# Edits to a minibinder against a Neptunomonas PilZ domain-containing protein

The starting design was a helical minibinder of 69 residues that lay against a mostly helical surface of a PilZ domain-containing protein from Neptunomonas. All structures, and the effect of every edit on binding, were computed rather than measured.

Target sequence: MASDLTQGYIRHPSEIPTQISLCSRSAFSHNTESSSGNIGVSLYTDHFYAIGTALEIRIRLTETDFIASGHVAWCIPERDGRFRTGLVFDDPDTAYAVRMIEQVCHIEQYRKEVEQREGRHLSQEDAASEWILRYAKDFPTLDSHTHP

Starting design: QGEEELLELLRREGNSFLGPIFRAILSILKKAKKESKSEEEALEKAEELFDALDIPPKFRELFKRIIRQ

A model of the two together, with the target as the first chain:
């Protein structure tokens, strides 16, 4: 109730596929100072990842893949043998891009849910309009996640 | 064609993944402009939307130029 590792993290929609890989570049910059431009994303992974592990995510929602690198803040097992993993993106430009692409992912999830439940076939633009009006103000903002 | 200029800027900056949400924003702003009594009112609604979506200043100015057209 008062202590929730996922608080402030964007929950990646399970219906939108991601590809997770270890970052091959150990030269990921440590020049990122404590800044107001980071974001957290939680998602399911098939493997355990130690805290601090650098991961690359790839999302195939648009015609062009979105790719970003972040690090593991927490990773806990789930009953189904998968893991719930919290990623943090500290580079301010990366964090902003991640926040924006996750909004696109949630809009697509919304579009699919409306089609399934109501039989309404929304365009991407109409789904985005509805989602923005109904849910966007509750979407996690930059620096909204915490680690007690 | 303000929309095409916006999408081309996204493409040039490597931000093509923002296309769908930016098209939605433009659609919302066009409706707001149509329903507003003045350009000032339309721009106020635009700023509220930009704040809710955390839109960077450079894109905000582009959207506002489109609204003013």
């Amino acid at each position: 109730m008062a202590s929730d590792l996922t608080q402030g993290y964007i929950r990646h929609p399970s219906e939108i596929p991601t590809q997770i890989s270890l970052c091959s570049r150990s030269a990921f910059s440590h020049n990122t100072e404590s800044s107001s431009g980071n974001i957290g994303v939680s998602l399911y992974t098939d493997h355990f990842y130690a805290i601090g592990t650098a991961l690359e995510i790839r999302i195939r929602l648009t015609e062009t893949d979105f790719i970003a690198s972040g690090h593991v803040a927490w990773c806990i097992p789930e009953r189904d043998g998968r893991f719930r993993t919290g990623l943090v993106f500290d580079d301010p430009d990366t964090a902003y891009a991640v926040r924006m692409i996750e909004q696109v992912c949630h809009i697509e999830q919304y579009r699919k849910e409306v089609e399934q439940r109501e039989g309404r076939h929304l365009s991407q633009e109409d789904a985005a309009s509805e989602w923005i009006l109904r849910y966007a103000k509750d979407f996690p903002t930059l620096d909204s996640h915490t680690h007690p | 064609q303000g929309e095409e200029e916006l999408l081309e800027l996204l493409r040039r900056e490597g931000n093509s993944f923002l296309g769908p949400i930016f098209r939605a924003i433009l659609s919302i702003l066009k409706k707001a402009k149509k329903e507003s009594k003045s350009e000032e009112e339309a721009l106020e609604k635009a700023e509220e939307l930009f704040d809710a979506l955390d839109i960077p200043p450079k894109f905000r100015e582009l959207f506002k130029r489109i609204i003013r057209q």

On the binder's second helix, Phe17 rested against target Phe66 and Ala97, Leu18 against Met100, Ile21 against Met100 and Val104, and Ile28 against Ser129 and Ile132. From the third helix, Leu53 touched target Ile132 and hydrogen-bonded through its backbone to Arg99. In the following loop, Ile55 met target Met100 and Pro56 met Tyr96. Each variant was made from, and compared with, the best design so far, called the parent.

## 1. A52E

Predicted affinity increased greatly with A52E. In the third helix, Ala52 had only grazed target Arg99 and Ala136. Glu52 lay against target Ala136 and Lys137 and hydrogen-bonded to the Lys137 backbone, while its own backbone bonded to Arg99. The longer, polar side chain probably reached partners that alanine could not. Contacts also shifted elsewhere, with binder Pro20 gaining target Gln124 and Ile21 losing target Val104. This variant became the parent.

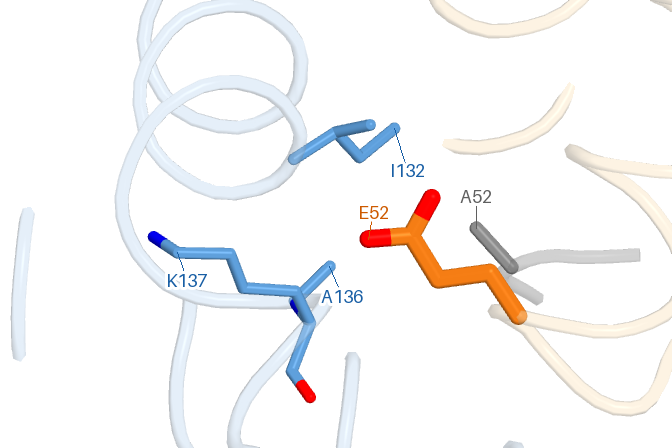
A52E near target Ile132, Ala136 and Lys137, with the old side chain gray, the new one orange and target residues blue. The close-ups each come from a single predicted structure, whose polar contacts are dashed; the description keeps to bonds found in a majority of the models.

## 2. F17S

The F17S variant ranked lower and was dropped. In the parent, Phe17 touched target Thr62 and Ile101, whereas serine made only glancing contacts nearby. A small polar side chain probably left this partly hydrophobic patch uncovered.

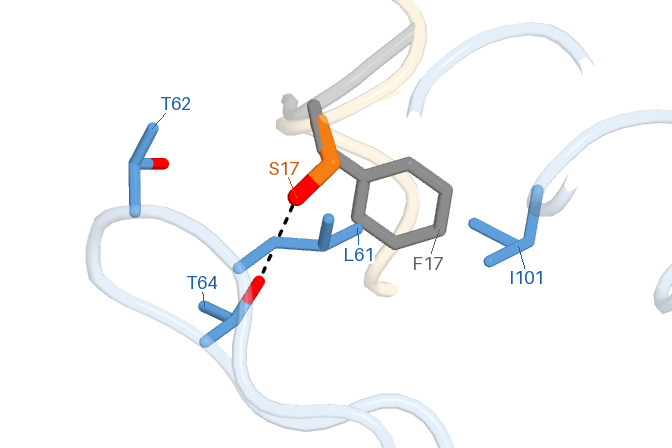
F17S with target Leu61, Thr62, Thr64 and Ile101.

## 3. L18R

L18R was predicted to weaken binding sharply. Arginine still contacted target Met100, as leucine had, but the salt bridge between binder Arg23 and target Glu125 disappeared. Placing a charge against nonpolar methionine was probably costly, and Leu18 was retained.

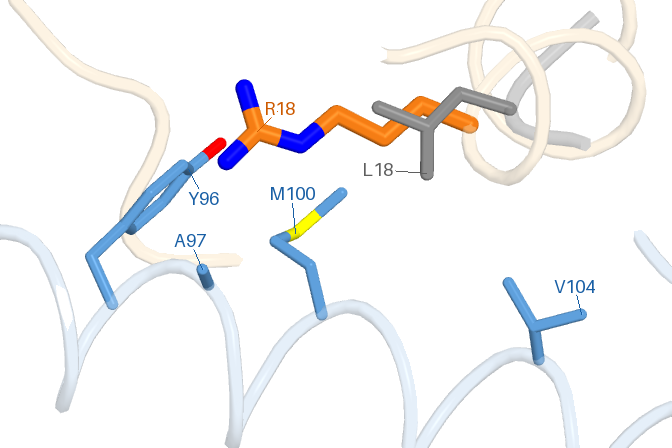
L18R beside target Tyr96, Ala97, Met100 and Val104.

## 4. L53W

With L53W, predicted binding was much weaker, so the parent stood. Tryptophan kept leucine's contact with target Ile132 and spread onto Met100, Gln103 and Ala136, but its backbone bonded to Tyr96 instead of Arg99 and Gln103. Binder Glu52 lost its hydrogen bond to target Lys137, and Asp54 lost its packing against target Arg99 and Leu142. The bulky ring appeared to gain contacts at its neighbors' expense.

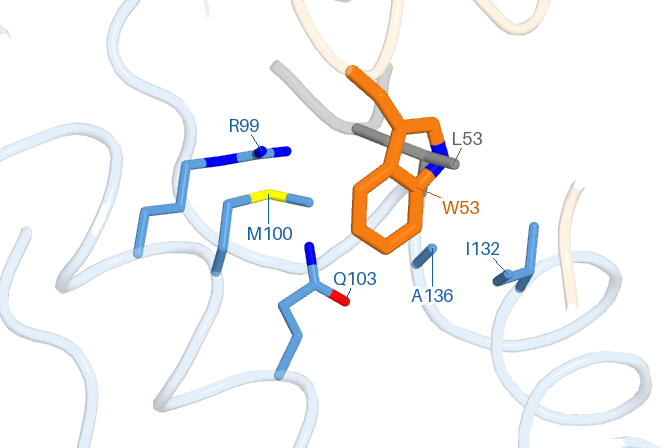
L53W among target Arg99, Met100, Gln103, Ile132 and Ala136.

## 5. F17W

F17W was predicted to be harmful and was not kept. Tryptophan preserved the contacts with target Thr62 and Ile101 and added Phe66 and Met100. These contacts did not explain the decline, although the larger ring may have fitted less comfortably.

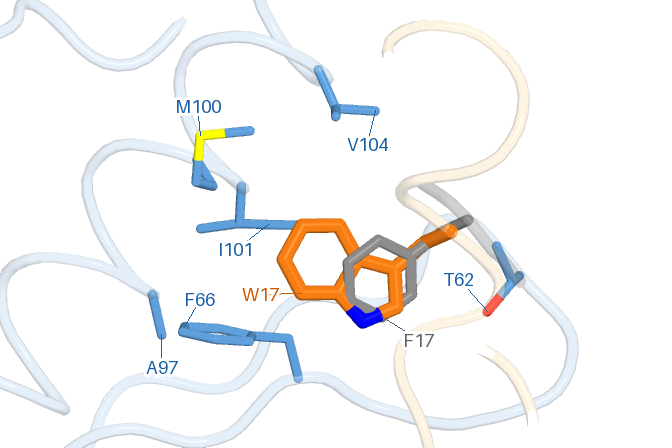
F17W with target Thr62, Phe66, Met100 and Ile101.

## 6. F17D+I21Q+I28V

The combination F17D+I21Q+I28V ranked far lower than the parent. Asp17 left target Ile101 and hydrogen-bonded to Thr62, Glu63 and Thr64. Gln21 exchanged target Met100 for a hydrogen bond to Gln103, and the shorter Val28 no longer reached Ile132. Binder Ile55 also lost target Met100. The new polar bonds apparently did not repay the lost hydrophobic contact, though no single edit could be blamed.

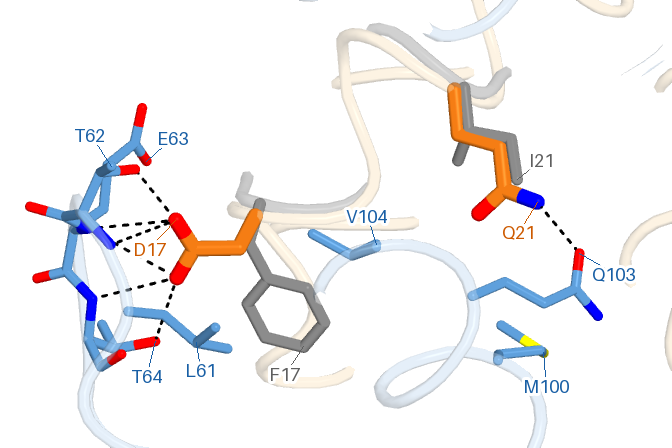
F17D and I21Q with target Leu61 through Thr64, Met100, Gln103 and Val104.

## 7. F17S+F22D+D54E

Predicted affinity decreased with F17S+F22D+D54E, and the parent was unchanged. Ser17 again made little contact, and Asp22 lost the hold that phenylalanine had on target Met100. In the binder's loop, Glu54 kept aspartate's salt bridge to target Arg99 and hydrogen bond to the Leu142 backbone, while trading Tyr96 for Thr141. F17S had ranked lower alone and may have contributed, but the other edits were not isolated.

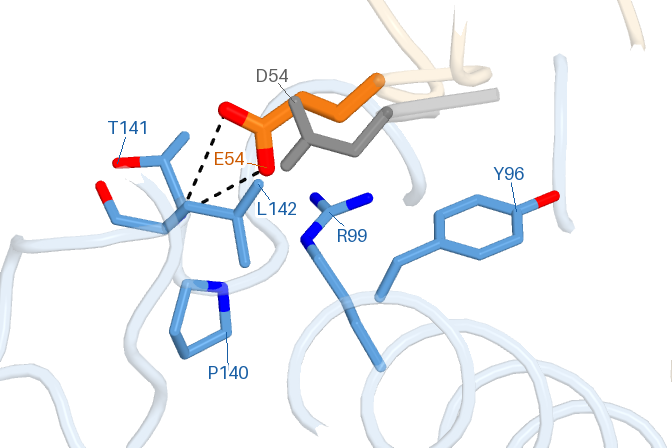
D54E near target Tyr96, Arg99, Pro140, Thr141 and Leu142.

## 8. I21M+A24G+S27R

Together, I21M+A24G+S27R were predicted to strengthen binding. Where Ile21 had touched target Met100 and Ile107, the flexible Met21 lay along Gln103, Val104 and Ile107. Gly24 gave up most of alanine's contact with target Ala128 and Ser129. Arg27 formed salt bridges with target Glu125 and Asp126, an acidic pair that serine had scarcely reached.

Binder Ile28 also gained target Ser129 and Leu133, perhaps because glycine let the helices approach more closely. Credit could not be divided among the edits, and all three passed into the new parent.

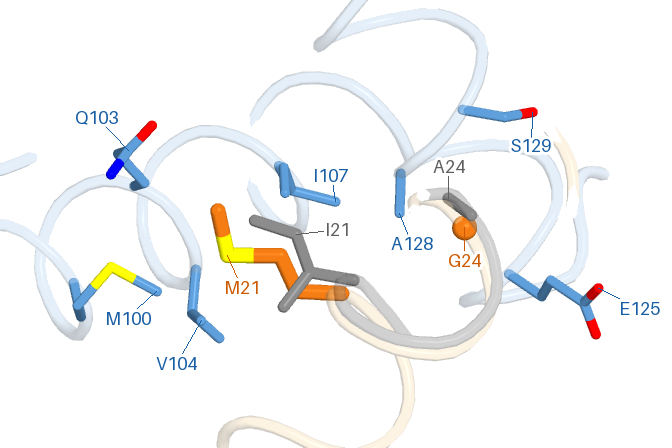
I21M and A24G with target Met100, Gln103, Val104, Ile107, Ala128 and Ser129.

## 9. F17V

F17V was predicted to be harmless but brought no gain, so Phe17 stayed. Valine touched target Leu61 in place of Phe66 and Ile101. Alongside the serine and tryptophan results on the earlier parent, this suggested that moderate hydrophobic bulk mattered more here than an aromatic ring.

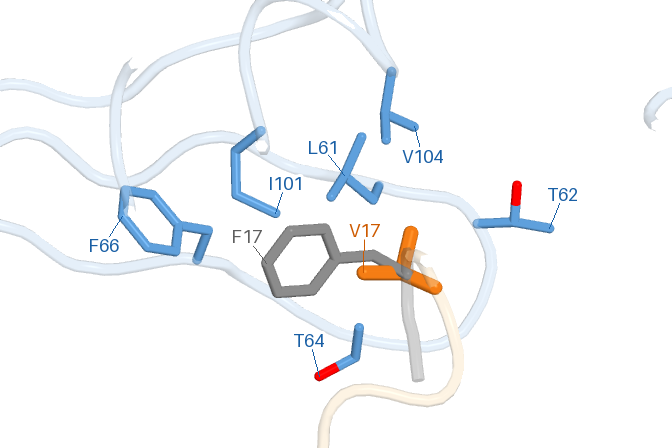
F17V among target Leu61, Thr62, Thr64, Phe66, Ile101 and Val104.

## 10. G2A+F17P+R27S

Predicted binding was weaker for G2A+F17P+R27S, which was set aside. Position 2, in the binder's first helix, had no stable target contact before or after. Pro17 kept target Ile101 and replaced Phe66 with Leu61 and Thr64, while Ser27 touched Glu125 but lost the salt bridges. Either proline's tendency to disturb helices or the missing charge could have contributed.

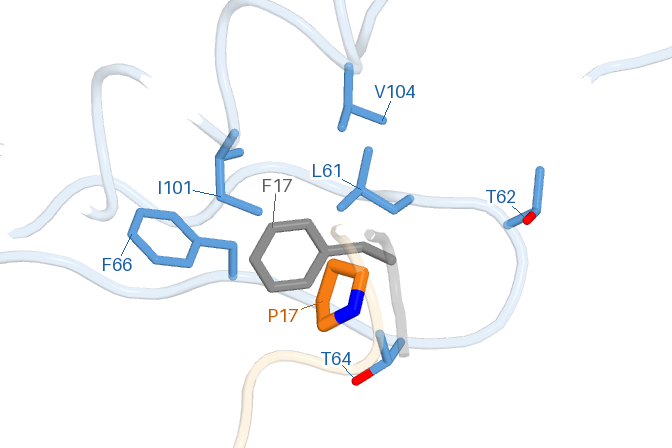
F17P with target Leu61, Thr64, Phe66 and Ile101.

## 11. N15F+I25L+K34A

The N15F+I25L+K34A variant ranked higher and became the parent. Asn15 had made no lasting contact, whereas Phe15 settled against target Ala97. Leu25, like isoleucine, only brushed target Ile132, and position 34 remained out of contact. Elsewhere, binder Phe17 gained target Met100 and the Gly24 backbone bonded to Ser129, although Glu52 lost its hydrogen bond to Lys137 and Asp54 its salt bridge to Arg99. Added nonpolar coverage from Phe15 was a plausible cause, but it was not tested alone.

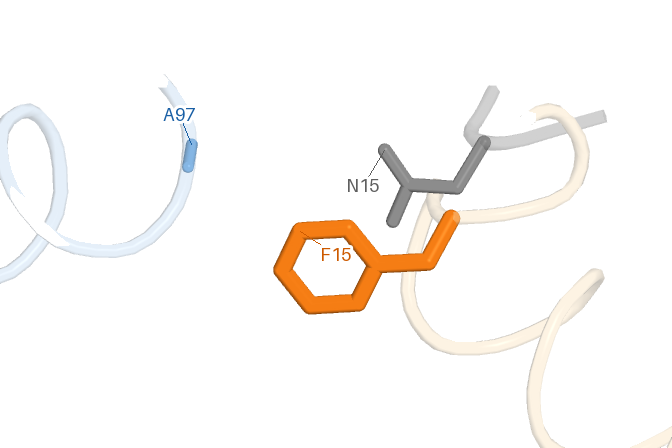
N15F beside target Ala97.

## 12. M21K

M21K decreased predicted affinity and was discarded. Lysine kept methionine's contact with target Ile107 but hydrogen-bonded to Gln103 rather than lying against it. Binder Asp54 regained its salt bridge to target Arg99. These polar gains probably did not offset bringing a charge into a largely nonpolar site.

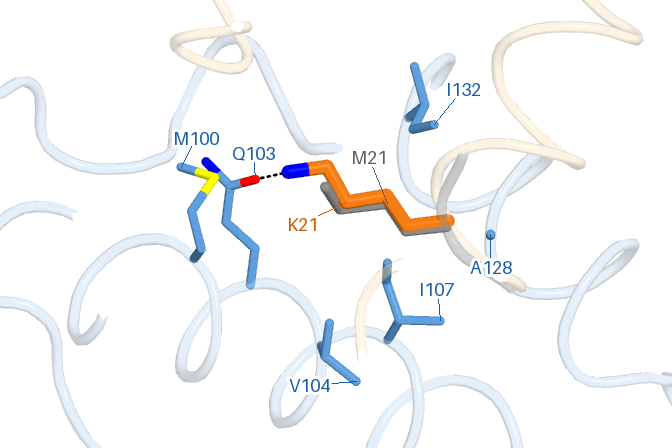
M21K among target Met100, Gln103, Val104, Ile107, Ala128 and Ile132.

## 13. R27K

R27K left predicted binding about the same, and Arg27 was retained. Lysine kept the salt bridge to target Asp126 but lost arginine's interactions with Glu125, suggesting that this position did not need to engage both acids.

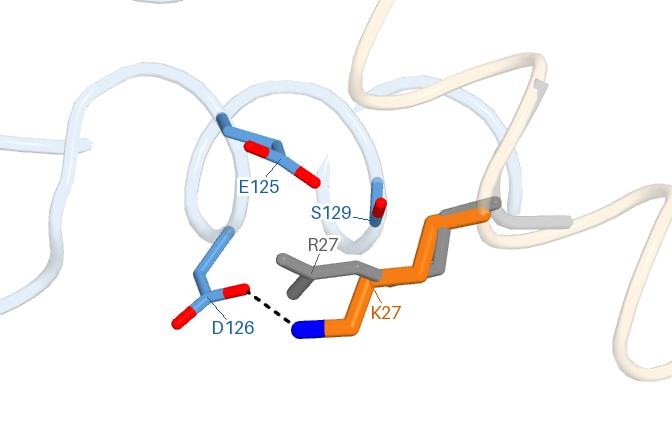
R27K with target Glu125, Asp126 and Ser129.

## 14. L18K+R23H+I28Y

L18K+R23H+I28Y was predicted to be very harmful and was not adopted. In the parent, Leu18 touched target Met100, Arg23 paired with Glu125, and Ile28 lay against Ser129, Ile132 and Leu133. The variant could not be placed reliably on the target, so its contacts offered no explanation. The charge at position 18 recalled L18R, but any of the edits could have mattered.

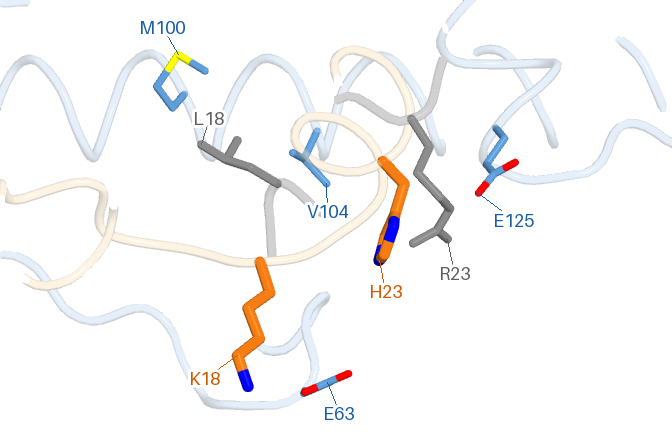
L18K and R23H with target Glu63, Met100, Val104 and Glu125.

## 15. F17V+M21Q+I28S

Predicted affinity decreased steeply with F17V+M21Q+I28S, leaving the parent in place. Val17 touched target Thr64 instead of Phe66, Met100 and Ile101. Gln21 kept target Ile107 and hydrogen-bonded to Gln103, while Ser28 merely skimmed the surface that isoleucine had covered. Because F17V alone had been tolerated in an earlier parent, the polar replacements at positions 21 and 28 were the likelier causes.

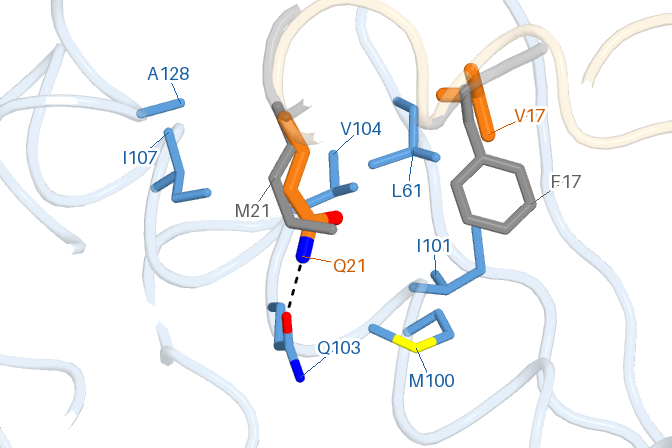
M21Q and F17V with target Leu61, Met100, Ile101, Gln103 and Ile107.

## 16. G19A+R27S+P56S

The G19A+R27S+P56S variant ranked about level with the parent and did not replace it. Position 19 stayed out of contact. Ser27 lost the salt bridges to target Glu125 and Asp126, and binder Arg23 lost its own to Glu125. Ser56 added a hydrogen bond from its backbone to target Tyr96, where proline had made no steady contact. Either the salt bridges contributed little or the other edits compensated.

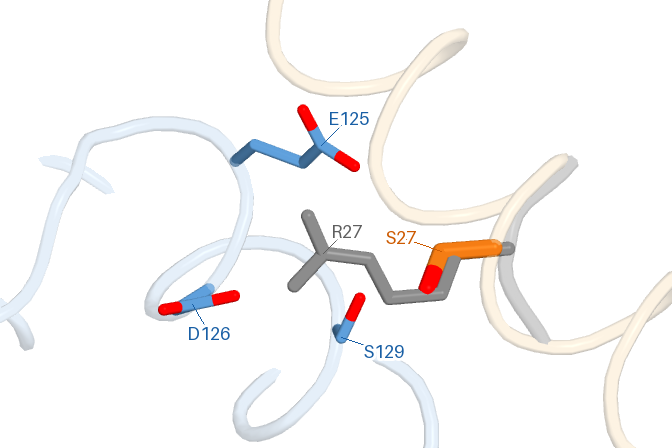
R27S near target Glu125, Asp126 and Ser129.

## The final design and the target's preferences

The best design was variant 11, which carried N15F+I21M+A24G+I25L+S27R+K34A+A52E. It ranked far higher than the start, and its interface was predicted with confidence.

Final design: QGEEELLELLRREGFSFLGPMFRGLLRILKKAKAESKSEEEALEKAEELFDELDIPPKFRELFKRIIRQ

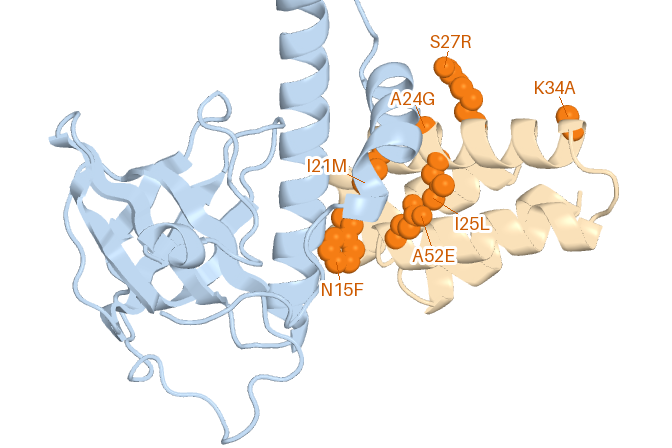
The final complex, with the target pale blue, the binder pale orange and side chains that differ from the start as orange spheres.

The predictions favored a hydrophobic face on the binder's second helix: leucine at 18 against target Met100, methionine at 21 against Gln103 and Ile107, and phenylalanine at 17 near Phe66 and Ile101, with valine tolerated there. Phenylalanine at 15, glycine at 24 and isoleucine at 28 completed this face, though evidence for them came only from combined edits.

On the third helix, the predictions favored glutamate at 52, reaching target Lys137, and leucine at 53, touching Ile132 with its backbone bonded to Arg99 and Gln103. Binder Arg23 and Arg27 complemented target Glu125 and Asp126, but lysine served about as well at 27, and the salt bridges were not clearly essential.

The changes predicted to weaken binding, and so best avoided, were positive charge at 18 or 21, serine at 17, tryptophan at 17 or 53, and combinations that traded the hydrophobic face for smaller or more polar side chains, even when these added hydrogen bonds.